# Reading an antibody interface on a TIGR00725 family protein

The target is a TIGR00725 family protein from Deferribacterales, possibly a single domain of it. Its site is mostly helical, with adjoining loops, and mixes hydrophobic and charged side chains.

Target sequence: MKSVSVIGTAKFDSHLCFVAETVGSILAKKGFAIISGGLGGIMEYAFKGAKKENGLTIGIIPSYNKSEANKYCDIVIPSGMGHARNILVVSSGDIVVSVGGEYGTTSEIAIALKLNKHVISYKSPINHENNFMDVDTFINKIKGLL

The starting antibody Fv: VH: EVKLHQSGAELVNPGASVKISCKAPGYTDNIPLIEWVKQRPGHGLEWIGEIRRLLDSTNYNEKFKDKATFTADTSSNTAYMQLSSLTSDDSAVYYCAKDYVGYWGQGTTVTVSS VL: DIELTQSPSSMYASLGERVTITCKASQDISYFLNWFQQKPGKSPKTLIYHATQLADGVPSRFSGSGSGQDYSLIISSLEFEDMGIYYCLQYADDPYTFGGGTKLELK

Predicted complex (target, then binder):
């Protein structure tokens, strides 16, 4: 089963979170497993969208406490690695998709690019060749995966 | 600050149809999610459903699946709700909203004559 | 369908008073809840997104709290303009559902 790592901030933003939900639904419908940091915000809304399409969701959380994962995680991996768990999130996906973000997302995109992952971003904090500012263009790119 | 603008009030006969429009004046980007809500005196607020433009999908509350039909016109950035086979129970204020019912239109009053 | 029970259904309060309105869900809605204020003849106005996030332009005397099934809207010091009806909405699961409303009147 192919997988996609979805990354973004744990903070709520209504537009970005709706985009994340849309991404999760599209990817799950295409048969991808969805991987994230398992917490709130972008991570949670992506999983919410995936579960609407009966997708598989895998949350790699920073602590040892599984109850910290959002309710849409099918599999919770309580890494206990704190911020270092971001490497596991990025490396686990065959593809990396980012939605918005700040410093944490910036580091994850950089790691993904270093690992030669195919990275597709909506409003990324750092510039790279597949960073889209237009939501329709971004979603069309996601719909074209596989 | 104008967020969502709906078409004007409607006075219609029983059995007729009505079409309510919703758009965001001054916005350049097409709205990706529009939700519709009904309010009757004494009946509170009811979610009718939503149109998710980015997924080309519609989701209806089961109570309204035979009453409401959602469409959107991307060229005019306008969402529509058509209500069919109108009865007195359909007399209400109808709202469009976006972003998980986070931004509301001004409402459209529909009155079904007796 | 997820049921939302608001309490109280109506209340009287004095200016400057701390007001708490509750919304209890029939199941865990994991912060997928908004709060609205509606004044007579007007459309609803969003006060709180995602259980706790204050909407732009809403006075800081409003706040939201809660988790799981239990959520609260708090007005720290009631003002005259706060009179109206308050609603909660869950968007955790389809269909989205509203609470029955809480009418807030000046004592």
């Amino acid at each position: 089963m192919k997988s996609v790592s979805v990354i973004g901030t744990a903070k709520f933003d209504s537009h970005l979170c709706f985009v994340a939900e849309t991404v999760g639904s599209i990817l799950a419908k295409k048969g991808f497993a969805i991987i994230s940091g398992g917490l709130g915000g972008i991570m949670e809304y992506a999983f919410k969208g995936a579960k609407k399409e009966n997708g598989l969701t895998i949350g790699i959380i920073p602590s040892y406490n599984k109850s910290e994962a959002n309710k849409y995680c099918d599999i919770v991996i309580p890494s206990g690695m704190g911020h270092a768990r971001n490497i596991l999130v990025v490396s686990s996906g065959d593809i990396v998709v980012s939605v918005g973000g700040e410093y944490g997302t910036t580091s994850e995109i950089a790691i993904a690019l270093k690992l030669n992952k195919h990275v597709i971003s909506y409003k990324s904090p750092i510039n790279h060749e597949n960073n889209f500012m237009d939501v329709d263009t971004f979603i069309n790119k996601i719909k074209g995966l596989l | 600050e104008v967020k969502l603008h709906q078409s004007g009030a409607e006075l219609v006969n029983p059995g007729a149809s009505v079409k309510i429009s919703c758009k965001a004046p001054g916005y350049t980007d097409n709205i990706p999610l529009i939700e519709w809500v009904k309010q009757r005196p004494g009946h509170g607020l009811e979610w009718i459903g939503e149109i998710r433009r980015l997924l080309d999908s519609t989701n209806y509350n089961e109570k309204f699946k035979d009453k409401a039909t959602f469409t959107a016109d991307t060229s005019s950035n306008t969402a529509y709700m058509q209500l069919s086979s109108l009865t007195s129970d359909d007399s209400a204020v109808y709202y469009c909203a976006k972003d998980y019912v986070g931004y509301w239109g001004q409402g459209t009053t529909v009155t079904v004559s007796s | 369908d997820i049921e939302l029970t608001q309490s109280p259904s109506s209340m009287y309060a004095s200016l400057g008073e701390r007001v708490t309105i509750t919304c209890k869900a029939s199941q865990d809605i994991s912060y997928f809840l908004n709060w609205f204020q509606q004044k007579p003849g007007k459309s609803p106005k969003t006060l709180i997104y995602h259980a706790t996030q204050l909407a732009d332009g809403v006075p800081s005397r409003f706040s939201g709290s809660g988790s799981g099934q239990d959520y609260s809207l708090i007005i720290s010091s009631l003002e005259f303009e706060d009179m109206g009806i308050y609603y909660c909405l869950q968007y955790a699961d389809d269909p989205y559902t509203f609470g029955g409303g809480t009418k807030l009147e000046l004592k």

Numbering runs sequentially along each chain, rather than by an antibody scheme. All structures and binding outcomes here come from computation, not experiment. Each variant is built from, and compared with, the best design so far, called the reference.

## The CDR-H2 and CDR-L1 flanks

Q: Is predicted binding enhanced by heavy-chain L55Y with light-chain S30L?

A: No, greatly diminished. In the reference, heavy-chain L55 rests on target T22 and I26, and light-chain S30 lies against target K71. Both replacements are bulkier and may crowd these spots, but the variant has no reliable pose to inspect.

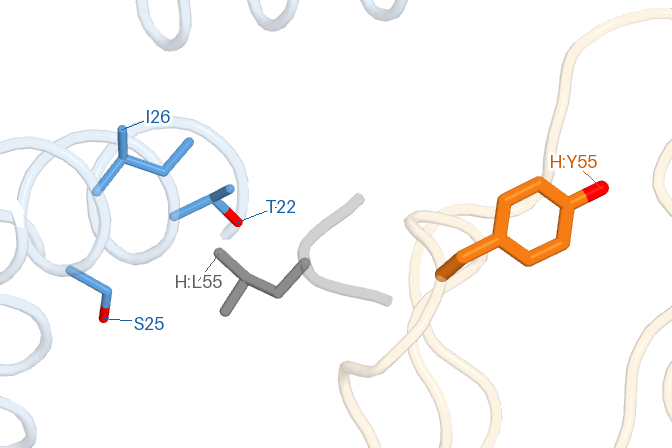
Heavy-chain L55Y overlaid on the reference pose near target T22, S25 and I26, with the old side chain gray, the new one orange and target residues blue. In every panel, a dashed line is a polar contact in that particular model; the text counts only contacts that most of the models share.

Q: Is modelled binding lower or higher after heavy-chain L55S and light-chain F32Y, Q53Y and D94E?

A: Much lower, with no dependable pose. Serine offers little greasy surface to target I26, while tyrosine adds a hydroxyl where light-chain F32 nestles among target E44, Y45, K48 and Y72. Either could hurt, as could the other swaps.

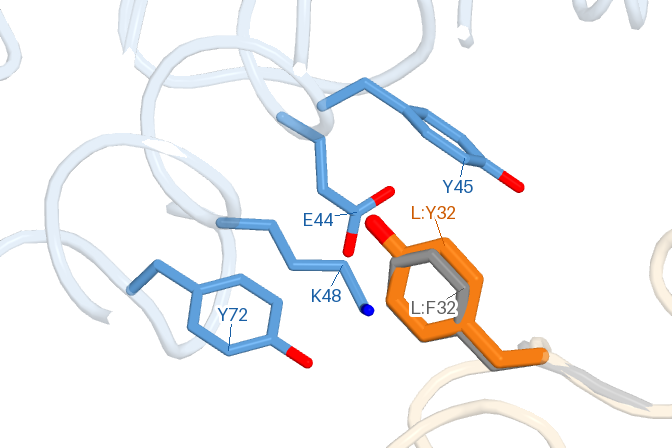
Light-chain F32Y overlaid on the reference pose among target E44, Y45, K48 and Y72.

Q: Is the variant with heavy-chain P32L and D99T and light-chain D28W and A92R predicted to bind better, worse or the same?

A: Far worse, and its placement is uncertain. Light-chain D28 normally makes a backbone hydrogen bond to target K71, and light-chain A92 grazes target K48. Removing an acid and adding arginine near these lysines plausibly brings repulsion.

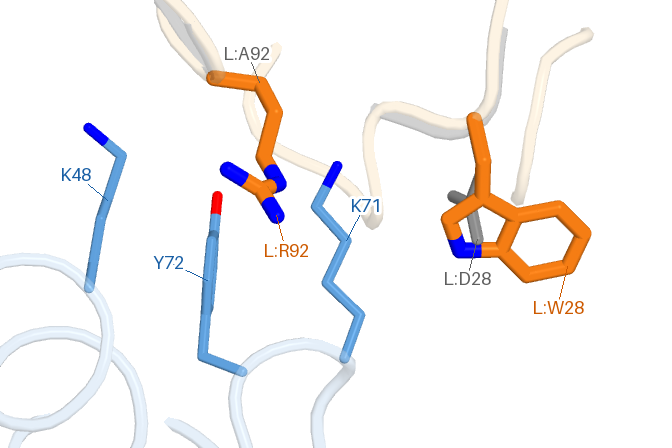
Light-chain A92R and D28W overlaid on the reference pose beside target K48, K71 and Y72.

Q: How would you characterise the computed outcome of heavy-chain L55S and D56I with light-chain D28I and D94E?

A: Severely impaired binding. Isoleucine cannot make the salt bridge from heavy-chain D56 to target K143, and serine again shortens the neighbouring leucine. With no trustworthy pose, these remain suspected causes.

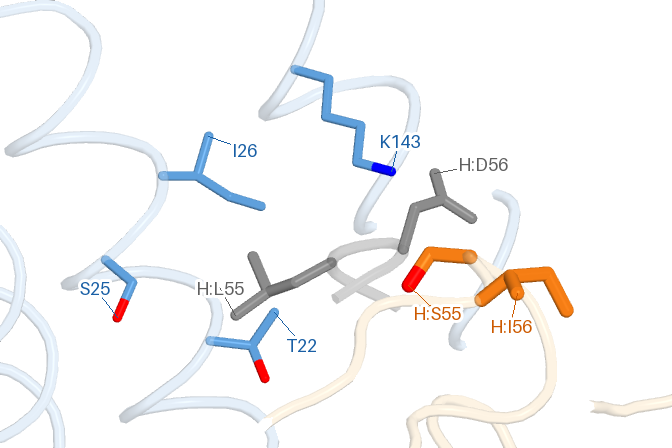
Heavy-chain L55S and D56I overlaid on the reference pose near target T22, I26 and K143.

Q: Up, down or flat: predicted binding after heavy-chain L33F and L54Y with light-chain I29G and S30T?

A: Down. Heavy-chain F33 still meets target F18. Heavy-chain Y54 keeps the leucine's contacts and adds a hydrogen bond to target D136, as does heavy-chain N30. However, the salt bridge to target K143 disappears, heavy-chain R52 and L55 leave target F18 and T22 respectively, and both light-chain positions lose touch with target K71. The new hydrogen bonds apparently cannot repay these losses.

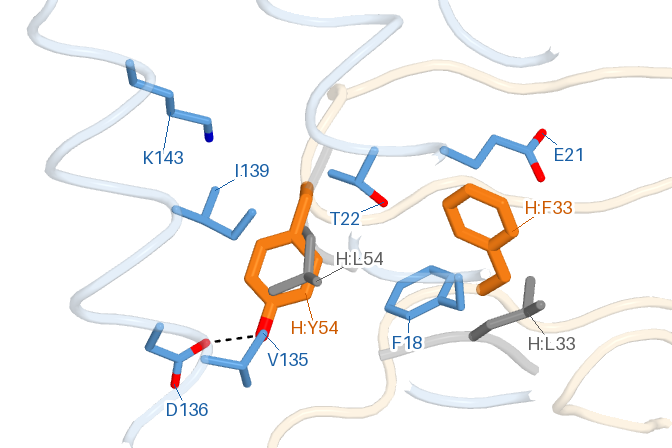
Heavy-chain L54Y and L33F with target F18, T22, D136, I139 and K143.

## Around target F12, F18 and Y45

Q: Do heavy-chain R52G and L55V with light-chain F32W and Y91H enhance modelled binding?

A: No, they diminish it sharply. Glycine gives up the arginine's salt bridge to target E21 and its contact with F18, and valine reaches target I26 but not T22. Light-chain W32 gains a hydrogen bond to target E44, and light-chain H91 a backbone one to K48. Yet target Y45 loses its hydrogen bonds from light-chain positions 50 and 91, and the K143 salt bridge breaks too.

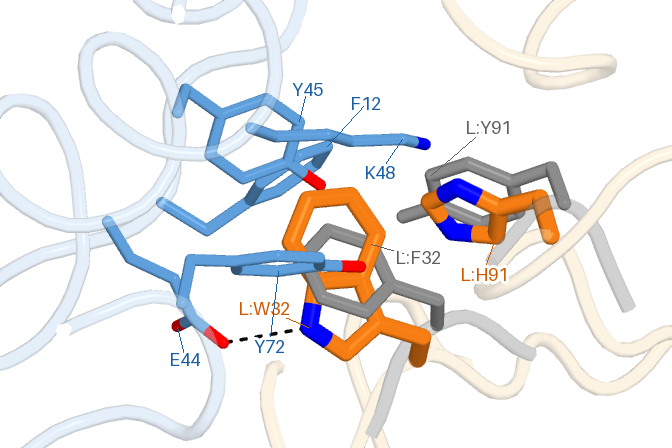
Light-chain F32W and Y91H among target E44, Y45, K48 and Y72.

Q: Is predicted binding lower or higher after heavy-chain L55N and D99E with light-chain S30E and F32W?

A: Far lower, without a settled pose. Polar asparagine seems a poor partner for target I26, and glutamate at light-chain 30 could repel target E44. The other swaps enlarge side chains already touching the target, so blame cannot be assigned.

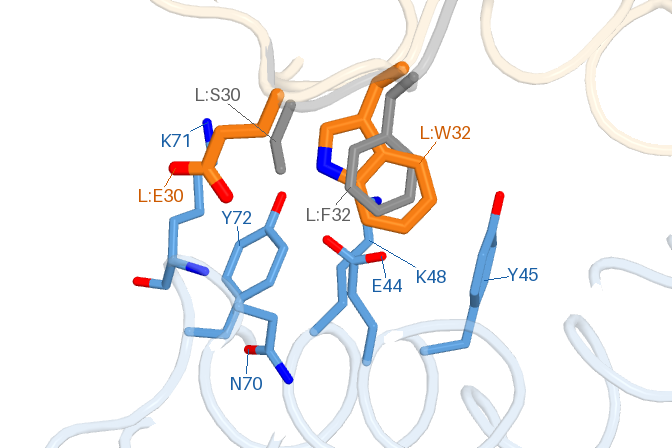
Light-chain F32W and S30E overlaid on the reference pose near target E44, Y45, K48 and K71.

Q: Is light-chain D28Q with Y49W expected to bind better, worse or the same?

A: Better, and both swaps enter the reference. Light-chain 49 is a framework position beside target F12. Tryptophan keeps that contact and extends to target S14, while glutamine loses the backbone hydrogen bond to target K71 in this model. The broader ring is the likelier source of the gain, though neither swap is tested alone.

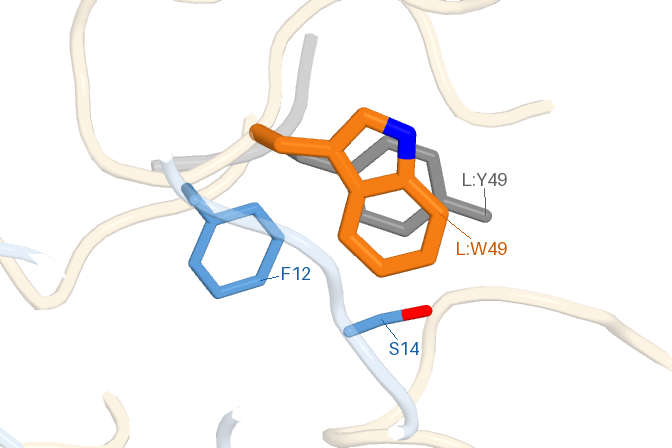
Light-chain Y49W beside target F12 and S14.

Q: What is the predicted outcome of heavy-chain P32G, L33F and Y100D with light-chain S30P?

A: Heavily impaired binding, with no reliable pose. Heavy-chain Y100, in CDR-H3, spans target F18 and Y45 and hydrogen-bonds to E21. Aspartate removes the ring and likely sets acid against acid. The other heavy-chain swaps also alter the cover over target F18.

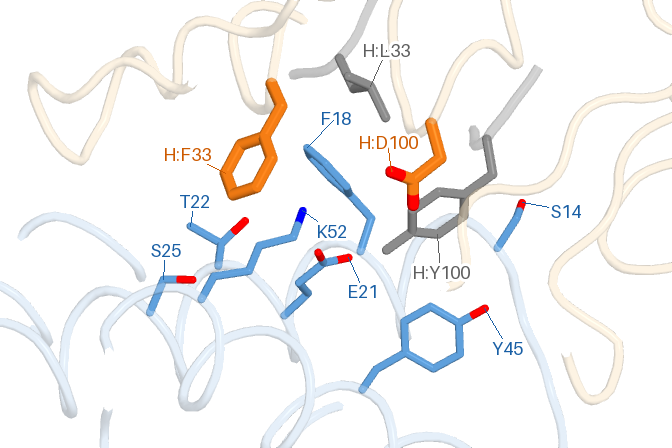
Heavy-chain Y100D and L33F with target F18, E21 and Y45.

Q: Up, down or flat: computed binding after heavy-chain L54V and light-chain Y91F?

A: Far down, and the pose is uncertain, although both swaps look conservative. Valine has less reach than heavy-chain L54, which touches target I139. Phenylalanine lacks the hydroxyl with which light-chain Y91 can bond to target Y45. Either loss may matter.

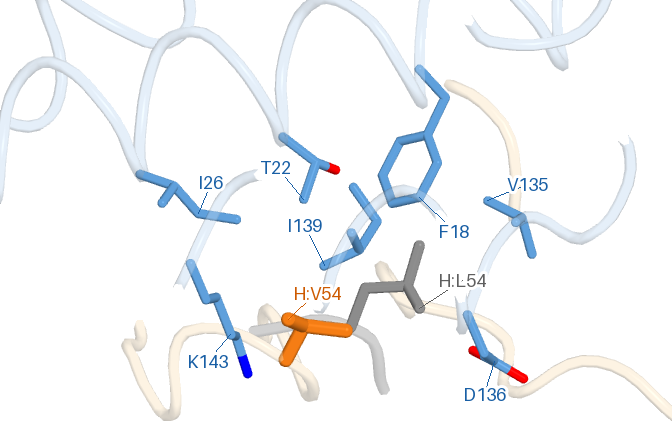
Heavy-chain L54V near target F18, T22, I139 and K143.

Q: Is predicted binding enhanced by heavy-chain Y100I with light-chain Y91W?

A: No, strongly diminished, with no convincing placement. Both original tyrosines touch target Y45 and make hydrogen bonds, the heavy-chain one to target E21 and the light-chain one to Y45 itself. Hydrophobic bulk probably cannot replace that pairing of ring and hydroxyl.

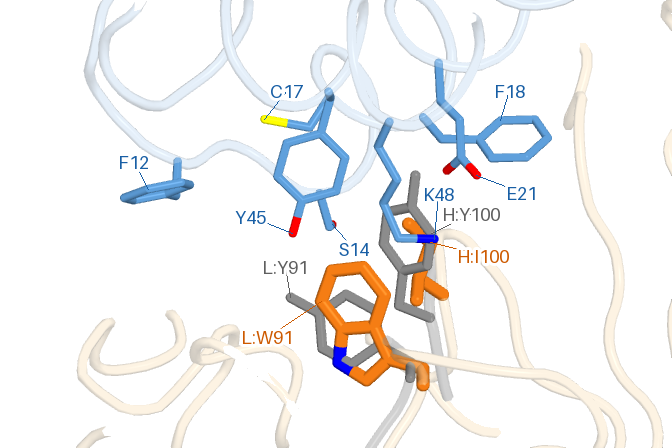
Heavy-chain Y100I and light-chain Y91W around target F18, E21, Y45 and K48.

Q: Is modelled binding lower or higher after heavy-chain D99G and light-chain F32M?

A: Much lower, and no pose is secure. Glycine removes the side chain of heavy-chain D99, which touches and hydrogen-bonds to target S14 in this reference. Methionine replaces a rigid ring beside target Y45 and Y72 with a flexible chain. Their separate effects are unknown.

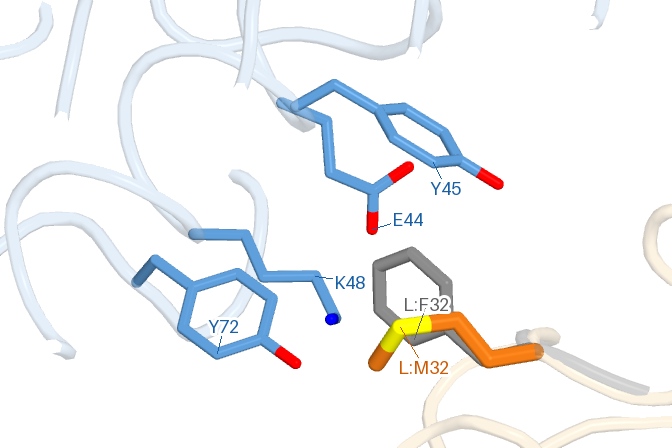
Light-chain F32M overlaid on the reference pose among target E44, Y45, K48 and Y72.

Q: Is heavy-chain L55S with light-chain W49V predicted to bind better, worse or the same?

A: Far worse, again without a dependable pose. Both side chains shrink, presumably uncovering target T22 and I26 on one side and F12 and S14 on the other.

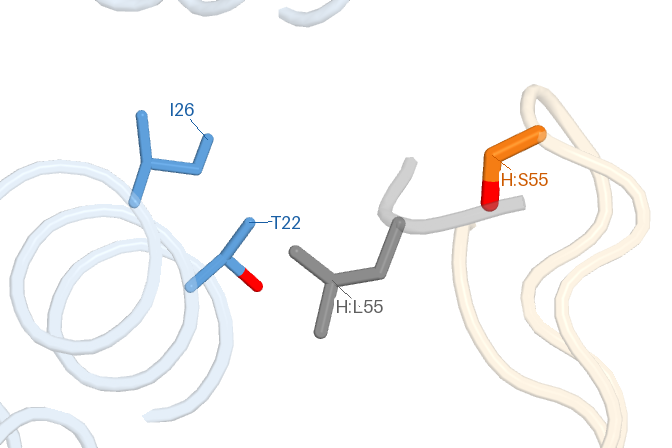
Heavy-chain L55S overlaid on the reference pose beside target T22 and I26.

## The charged rim and its neighbours

Q: How would you characterise the computed outcome of heavy-chain D29F and D99G with light-chain F32M and T52D?

A: Improved binding, and all four swaps are carried forward. Light-chain M32 keeps the phenylalanine's partners, while heavy-chain G99 only brushes target S14. Heavy-chain L54 gains target F18 and V135, and light-chain S30 bonds to target E44, though light-chain Q53 loses a hydrogen bond to the target F12 backbone.

Without heavy-chain D29F and light-chain T52D, the other two swaps fare badly, so one or both additions make the difference. Neither new residue holds a steady target contact. Removing the heavy-chain aspartate may relieve repulsion from target D134, but the contacts do not fully explain the reversal.

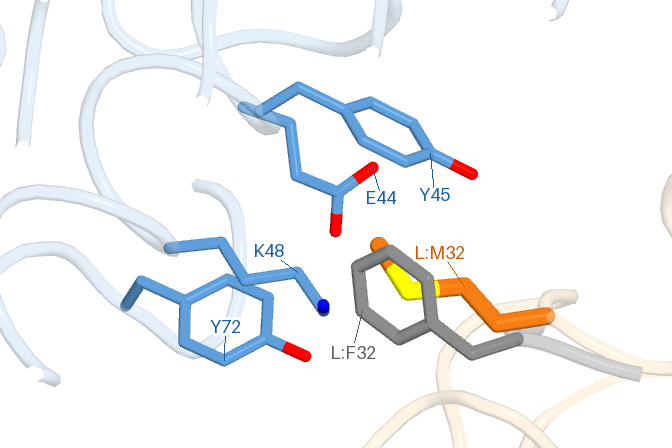
Light-chain F32M among target E44, Y45, K48 and Y72.

Q: Up, down or flat: predicted binding after heavy-chain G99L and Y100L with light-chain I29T and Y91R?

A: Steeply down. Heavy-chain L100 touches target F12, S14 and F18 but loses Y45 and the hydrogen bond to E21. Light-chain R91 also abandons target Y45, and its backbone bond to target K48 comes with like charges close together. The pose shifts, pulling heavy-chain L54 off target V135 and I139. The tyrosines may therefore help position the whole antibody.

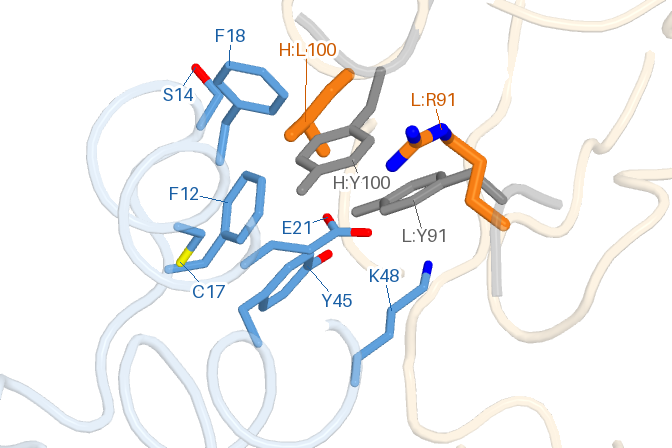
Heavy-chain Y100L and light-chain Y91R around target F12, F18, E21, Y45 and K48.

Q: Do heavy-chain R52D and L55F with light-chain S30L and Y91I enhance modelled binding?

A: No, they greatly diminish it, leaving the pose unresolved. Aspartate would face target E21 with a like charge where arginine makes a salt bridge. The light-chain swaps remove hydroxyls suited to target E44 and Y45, and phenylalanine may fit poorly against target I26.

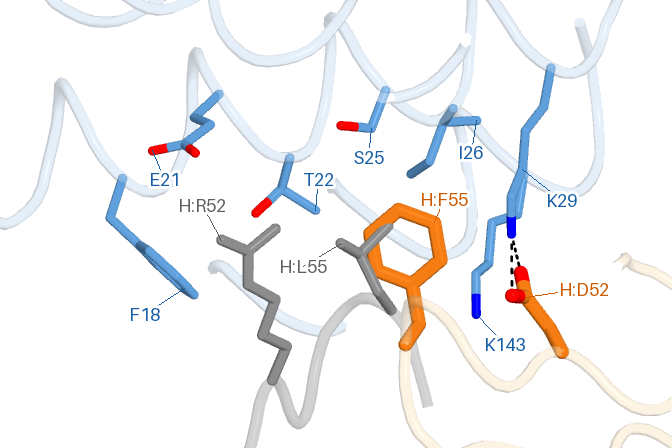
Heavy-chain L55F and R52D near target F18, E21, T22 and I26.

Q: Is predicted binding lower or higher after heavy-chain P32A and S57E with light-chain Q28D and A92E?

A: Higher, and this variant becomes the reference. Light-chain E92, in CDR-L3, forms a salt bridge with target K71 and hydrogen bonds with Y72 and, through the backbone, K48. Light-chain 28 returns to aspartate and, like glutamine in the latest reference, makes a backbone bond to target K71. Heavy-chain A32 still touches target F18, and light-chain Q53 regains its bond to target F12.

Against this, heavy-chain E57 sits near the like-charged target E53, and light-chain D94 loses a salt bridge to target K52. Acid beside the lysines plausibly drives the gain, though no swap is isolated.

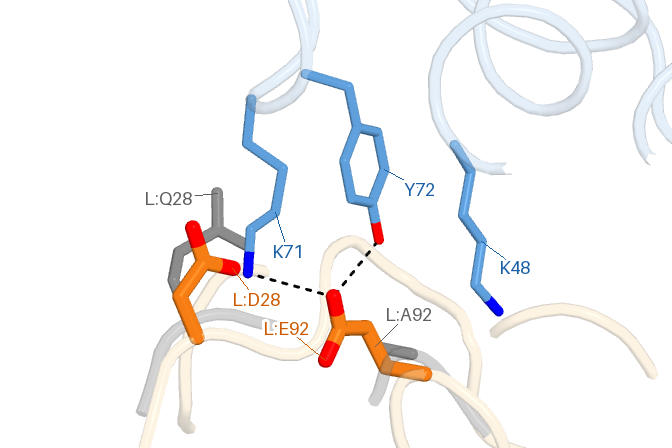
Light-chain A92E and Q28D beside target K48, K71 and Y72.

## The whole interface

That last variant is the best overall, with a confidently modelled interface and far better predicted binding than the start. It carries heavy-chain D29F, P32A, S57E and D99G, and light-chain F32M, Y49W, T52D and A92E.

Its sequence: VH: EVKLHQSGAELVNPGASVKISCKAPGYTFNIALIEWVKQRPGHGLEWIGEIRRLLDETNYNEKFKDKATFTADTSSNTAYMQLSSLTSDDSAVYYCAKGYVGYWGQGTTVTVSS VL: DIELTQSPSSMYASLGERVTITCKASQDISYMLNWFQQKPGKSPKTLIWHADQLADGVPSRFSGSGSGQDYSLIISSLEFEDMGIYYCLQYEDDPYTFGGGTKLELK

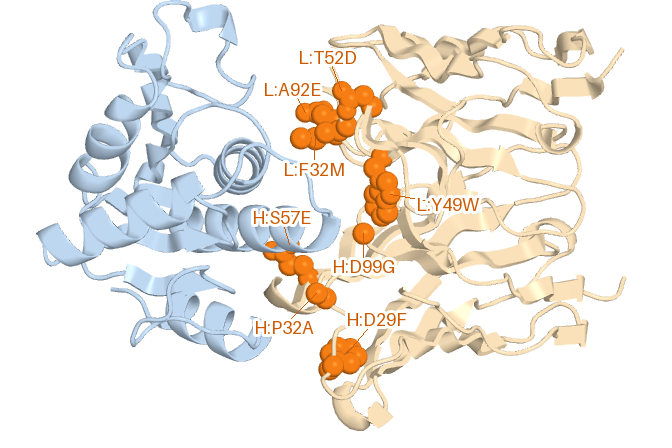
The final complex, with the target pale blue, the binder pale orange and side chains that differ from the start as orange spheres.

What does this target want? Because swaps come in groups, each preference is an inference. The predictions favor tyrosines at heavy-chain 100 and light-chain 91, supplying rings for target F18 and Y45 and hydroxyls for E21 and Y45. They favor leucines at heavy-chain 54 and 55 over target F18, I139, T22 and I26, and tryptophan at light-chain 49 against target F12. Light-chain 30 does best as serine, while light-chain 32 accepts phenylalanine or, in the right company, methionine.

Around these, the predictions favor complementary charges: heavy-chain R52, R53 and D56 opposite target E21, D136 and K143, and light-chain E92 opposite target K71. They disfavor replacing the central tyrosines or the CDR-H2 leucines, placing arginine near target K48, and trading established salt bridges for new hydrogen bonds.